Researcher: The target is a nucleoside deaminase from Pseudomonadota: MEVAADLAVAQREQFMRIALDMAERGMASGGPPVGACLVRDGVVVAKSHNSVISELDVTAHAEIVVIREACRALRTLSLTDCSLYVTVQPCPMCLSACHYGGISEIIYGASIDAMHAITGTELCVAPAEIFAGRAEQPLLMSGILSAECQSLLTRWGARCAGNEGNG

The starting design is an 85-residue minibinder: GKEEERLIKKYKPQFLPILKKMMAVAKNLGPPEEMEALREEGKALVRKTLEEAKQGYTRLRELAYEFRDAFNFFIQQYEIKMANQ

The predicted pose of the binder on its target:
Amino acid sequence: MEVAADLAVAQREQFMRIALDMAERGMASGGPPVGACLVRDGVVVAKSHNSVISELDVTAHAEIVVIREACRALRTLSLTDCSLYVTVQPCPMCLSACHYGGISEIIYGASIDAMHAITGTELCVAPAEIFAGRAEQPLLMSGILSAECQSLLTRWGARCAGNEGNG
Amino acid sequence: GKEEERLIKKYKPQFLPILKKMMAVAKNLGPPEEMEALREEGKALVRKTLEEAKQGYTRLRELAYEFRDAFNFFIQQYEIKMANQ
């Protein structure tokens, strides 16, 4: 029983570390350090990072990119068996995309407030407010590699302060 | 509440034998057919538990996800060991 909980944490940390690696790649490419992976049945079906700057696409958040890739790779519009791992708490756009894809489990590292402290532009809306009145709502879980996800944001924020830009 | 706690007490004991068997198969490098059967049994129980949790039973959903991830740990460990045979 306690063993099952420890094993579950180990699995979740493995996938969050994949999302962190993607976030590092996104930062190295000049974008904000947000990475994601989508997991089905213990297997990564898509992984990517924020591509807003590189694609000139304001909607190309890490979550959106992996949802698009997963739907194509699995040849489906239904991601109900998938869990989303993302290094920063999803914004309302991405939570809505998760809803339409049927993603019911979302694991995140750093808070959207932590990202907002750097960018000043995030929509910091509690997930419960977005889904108020819905019978079925996504289960959001924090606390998986949160210190490492926060550390990456802090490093990026320091870089932005030195260069007078967030991006 | 009381119904969610009843369901947790109902389902948790059904998950534990599957986890124990998966651990044993992964440890002893048992036949792939045995691990595949356990994988399907585990998936079916998770699906059944999540269906019951659609009534808004968050703790029951968390239980199902916890055991799903514990199962996948041993399946992955087994697959790694078999690939190194």

Where do they meet?

Modeller: The binder's third helix lies against the target helix spanning Val3 to Gln14, and reaches nearby strands and loops. Its first and second helices add flanking contacts. Every structure and binding verdict here comes from prediction, not measurement.

Researcher: Binder Arg39, in helix 2, only grazes target Asp41. How does R39Y affect recognition, with the starting design as the reference?

Modeller: Predicted recognition suffers badly. No reliable bound arrangement emerges, and so faint an original contact does not explain the loss.

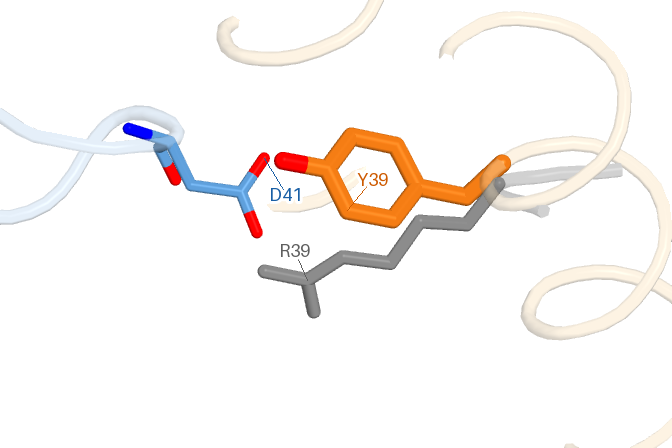
R39Y near target Asp41, overlaid on the reference pose, with the old side chain gray, the new one orange and target residues blue. In every panel, a dashed line is a polar contact in that particular model; only those that persist from model to model count as bonds in the text.

Researcher: Binder Arg61, in helix 3, hydrogen-bonds to the backbone of target Ser104 and Gln137. Is binding better with R61K?

Modeller: No, it is predicted to be worse. Lysine merely brushes Gln137, and binder Lys54 leaves target Glu136. Arginine's branched tip probably bridges those backbone groups better.

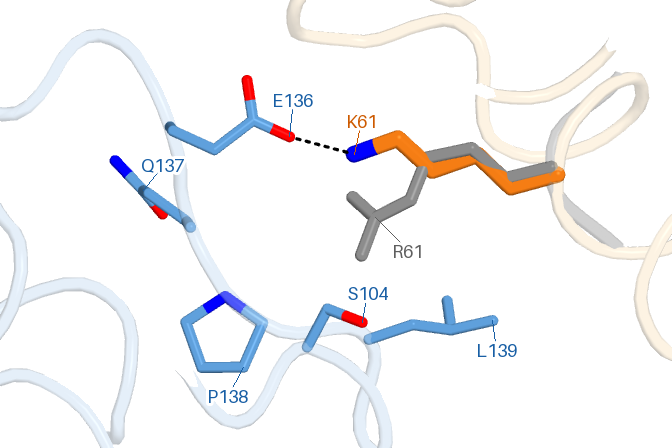
R61K with target Ser104 and Glu136 to Leu139.

Researcher: Binder Lys43, in helix 2, forms a salt bridge with target Asp41. Is K43T better, worse or the same?

Modeller: Worse, as modelled. Threonine makes no lasting target contact, presumably because it is short and lacks the positive charge.

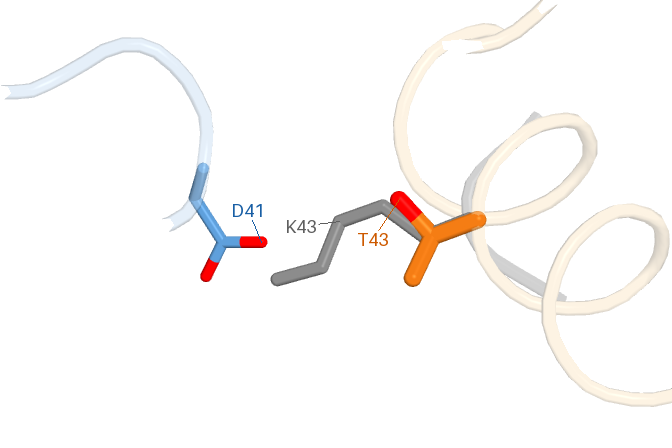
K43T with target Asp41.

Researcher: Binder Lys54, also in helix 2, rests against target Glu136. What does K54Y do to recognition?

Modeller: Computed recognition falls sharply, and the binder cannot be placed with confidence. A flexible, positive side chain may suit this acidic loop residue better than a bulky ring.

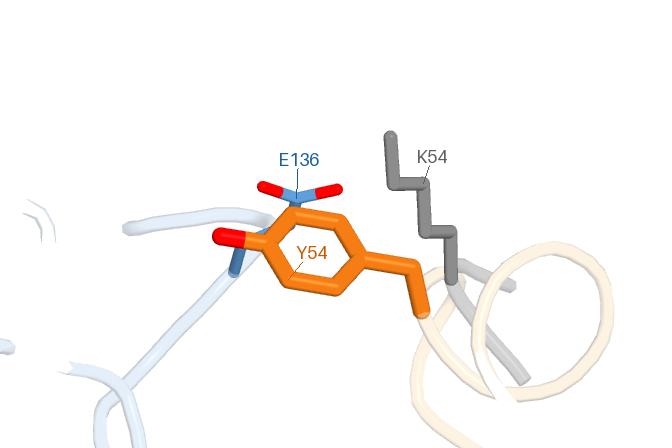
K54Y near target Glu136, overlaid on the reference pose.

Researcher: Binder Leu16, in helix 1, has no consistent contact with the target. Does L16E bind better?

Modeller: Yes, it is predicted to, and this variant becomes the reference. Glutamate just skims target Met1. Attraction to the target's positive amino terminus is conceivable, but the contact is too slight to explain the gain.

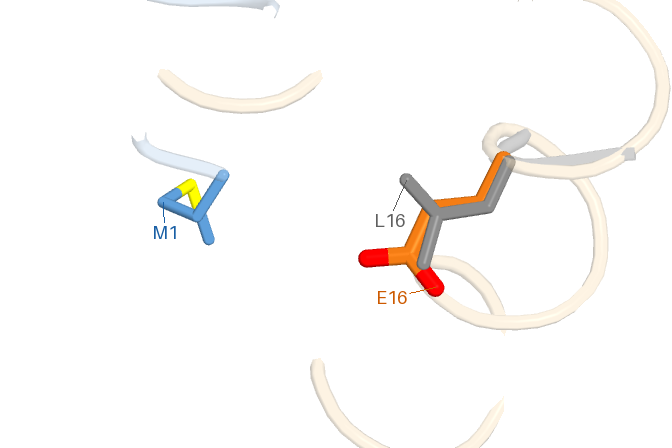
L16E with target Met1.

Researcher: Back at the salt bridge between binder Lys43 and target Asp41, how does K43R compare with the new reference?

Modeller: Predicted binding is about the same, so lysine stays. Arginine preserves the bridge. Together with the threonine result, that suggests a positive charge with enough reach is what counts.

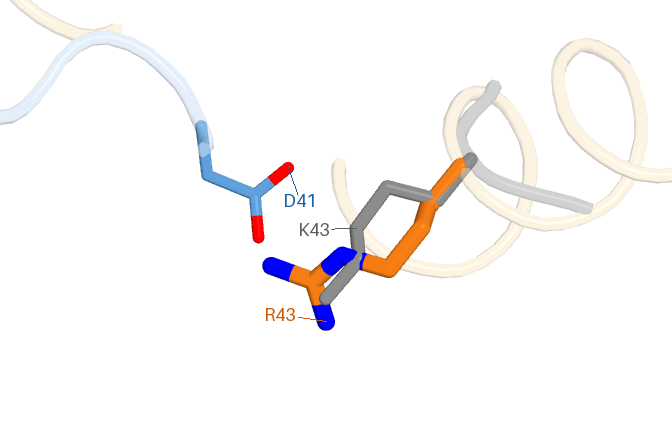
K43R with target Asp41.

Researcher: Binder Asn72, in helix 3, sits against target Gly42. What is the effect of N72Q on recognition?

Modeller: It looks essentially unchanged in the prediction, so asparagine stays. Glutamine touches target Gln11 as well as Gly42, and binder Gln76 gains a hydrogen bond to Gln11. These polar contacts may only repay the cost of displacing water.

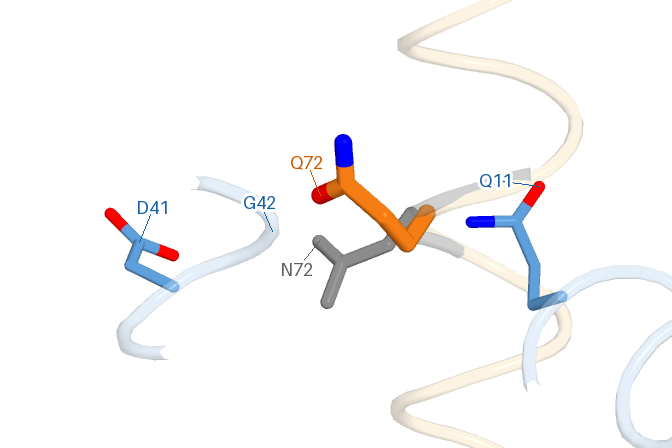
N72Q with target Gln11, Asp41 and Gly42.

Researcher: Binder Tyr65, in helix 3, hydrogen-bonds to target Ser104 and lies against Glu105 and Leu139. Does Y65R improve binding?

Modeller: No, predicted binding is far worse, with no dependable placement of the binder. Although arginine could in principle pair with Glu105, it probably cannot replace a ring that covers Leu139 while presenting a hydroxyl.

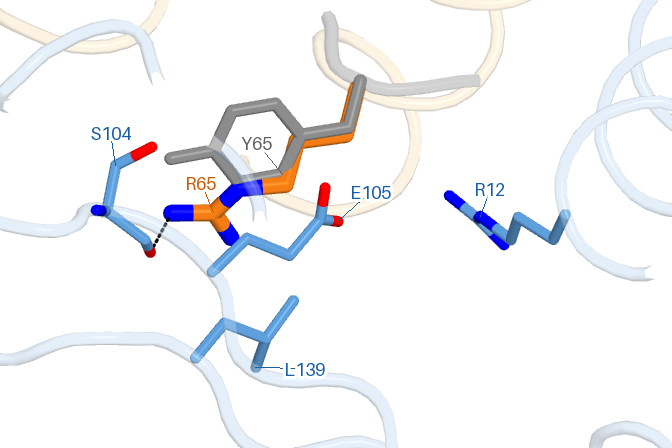
Y65R with target Arg12, Ser104, Glu105 and Leu139.

Researcher: Binder Ala70, in helix 3, nestles against target Ala4 and Leu7. Is A70H better, worse or the same?

Modeller: Far worse by prediction, and the bound arrangement becomes uncertain. The helices approach closely here, likely leaving no room for a polar ring.

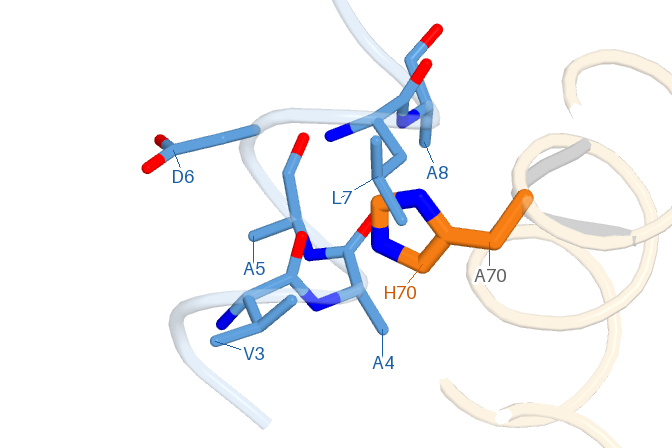
A70H near target Val3 to Ala8, overlaid on the reference pose.

Researcher: Binder Phe74, a turn further along, also contacts target Leu7. How does F74L change recognition?

Modeller: Predicted recognition improves greatly, and the reference now carries both L16E and F74L. Leucine keeps the Leu7 contact, while binder Met23 gains one with target Val3 and binder Leu19 loses touch with Leu7. The smaller hydrophobic side chain may let the helices settle into a better fit.

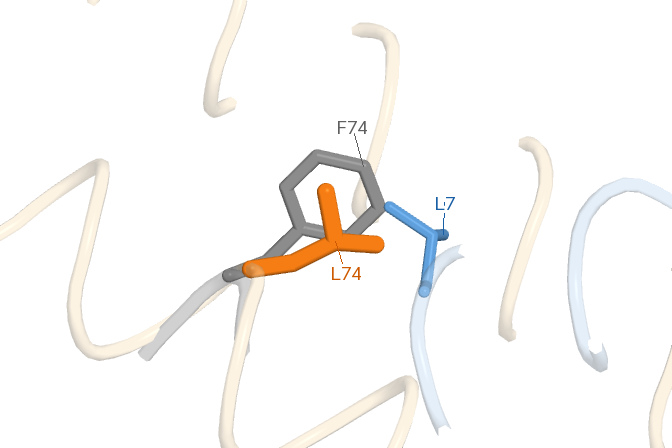
F74L with target Leu7.

Researcher: Binder Lys12, in helix 1, makes no stable target contact. Is binding better with K12E?

Modeller: No, it is computed to be about the same, and the mutation is not kept. Glutamate hydrogen-bonds to the backbone of target Met1, and binder Phe73 reaches target Gln14. A bond to a potentially mobile chain end may be worth little.

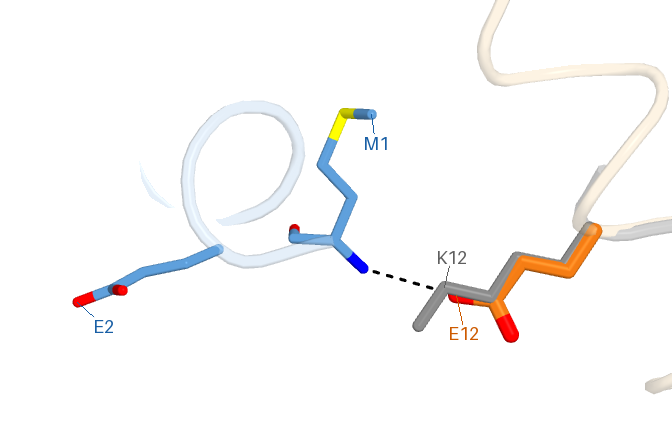
K12E with target Met1 and Glu2.

Researcher: Binder Glu66, in helix 3, lies over target Ala4 and Ala5. Where does E66R rank against the reference?

Modeller: About level in predicted binding, so glutamate stays. Arginine covers the same alanines despite its opposite charge, suggesting that the side chain's carbon stem supplies the contact.

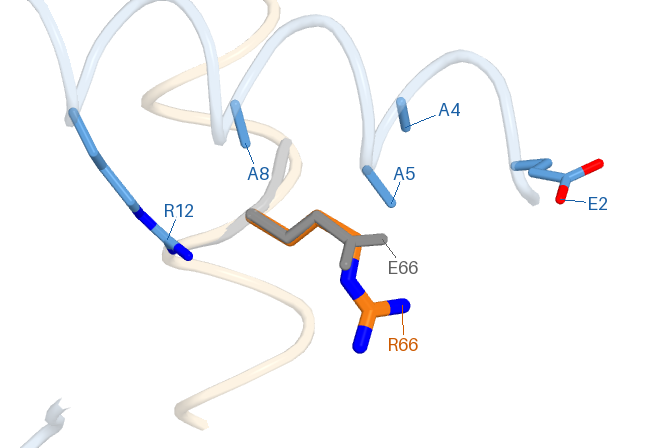
E66R with target Glu2, Ala4, Ala5, Ala8 and Arg12.

Researcher: What happens to recognition with E66M, which removes the charge over those alanines?

Modeller: Modelled recognition is essentially the same, and the reference stands. Methionine retains both alanines and adds target Met1 without clear benefit. Charge seems to matter little at this position.

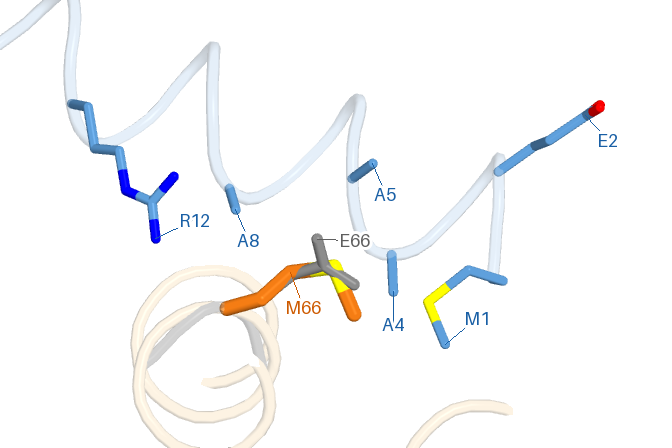
E66M with target Met1, Glu2, Ala4, Ala5, Ala8 and Arg12.

Researcher: In the reference, binder Phe73 in helix 3 spans target Leu7, Ala10 and Gln11. Does F73V bind better?

Modeller: No, it is expected to bind far worse. Valine keeps Leu7 and Gln11 but misses Ala10. Binder Asp69 also loses target Gln11, and binder Gln76 loses its hydrogen bond to target Gln14. The large ring probably both fills this surface and keeps its neighbours seated.

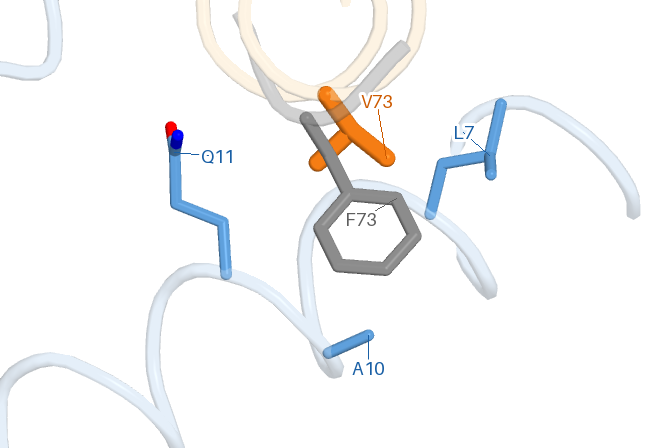
F73V with target Leu7, Ala10 and Gln11.

Researcher: Binder Arg61 still bonds to the backbone of target Ser104 and Gln137. Is R61K better, worse or the same on this reference?

Modeller: About the same in this prediction, and arginine stays. Lysine only brushes target Gln137 and Leu139, and binder Lys54 again leaves target Glu136. Similar losses accompany a worse result in the starting design, so the contacts do not explain the difference. Perhaps a better fit elsewhere cushions them.

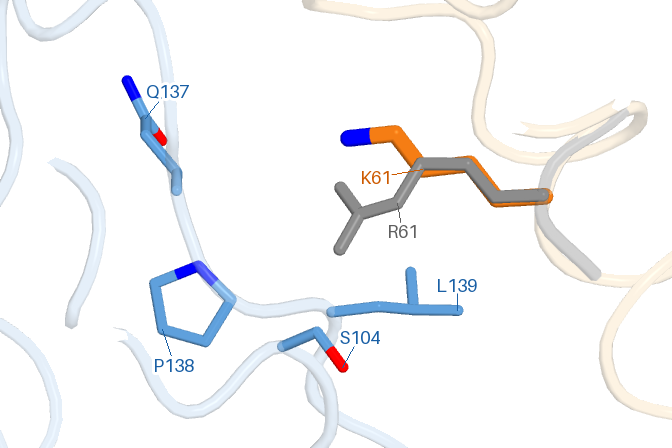
R61K with target Ser104 and Gln137 to Leu139.

Researcher: Binder Arg39 has no persistent target contact in this reference. How does R39G affect recognition?

Modeller: Predicted recognition suffers severely, leaving no trustworthy bound structure. Direct contacts offer no explanation. Since tyrosine and glycine both fare badly, arginine may support helix 2 or provide longer-range attraction to target Asp41.

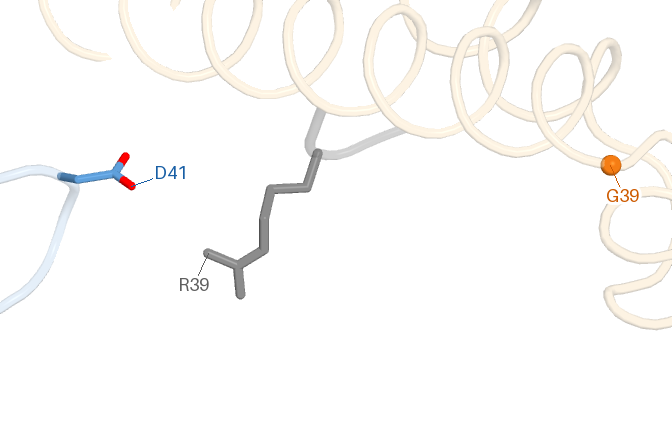
R39G near target Asp41, overlaid on the reference pose.

Researcher: Which design ranks best overall?

Modeller: The variant with L16E and F74L has a confidently modelled interface and is predicted to bind far better than the start: GKEEERLIKKYKPQFEPILKKMMAVAKNLGPPEEMEALREEGKALVRKTLEEAKQGYTRLRELAYEFRDAFNFLIQQYEIKMANQ

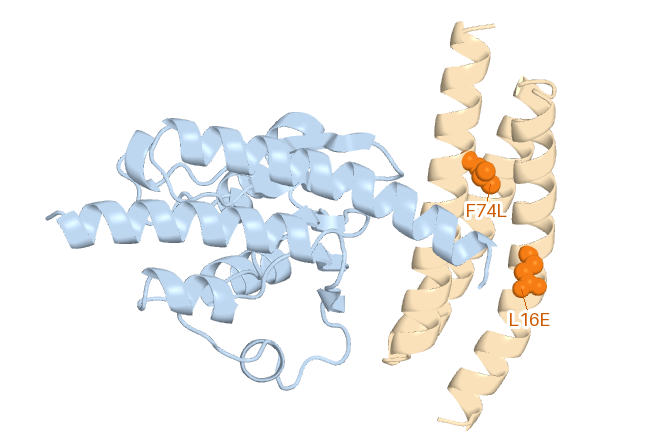
The final complex, with the target pale blue, the binder pale orange and the L16E and F74L side chains as orange spheres.

Researcher: What does this target want from a binder?

Modeller: The predictions favor carefully sized hydrophobic side chains around target Leu7: small at binder position 70, a large ring at 73, and leucine over phenylalanine at 74. Beside that core, they favor binder Tyr65 against target Ser104 and Leu139, and lysine or arginine at binder position 43 for target Asp41. Binder Glu16, Arg39 and Lys54 are also preferred, for less certain reasons, while the advantage of Arg61 depends on the surrounding design.

Binder position 66 tolerates varied chemistry, and extra polar contacts from 12 or 72 bring no clear predicted gain. The changes to avoid in the binder are crowding position 70, shrinking 73, trading the ring at 65 for a charge, and removing the positive side chains at 39, 43 or 54.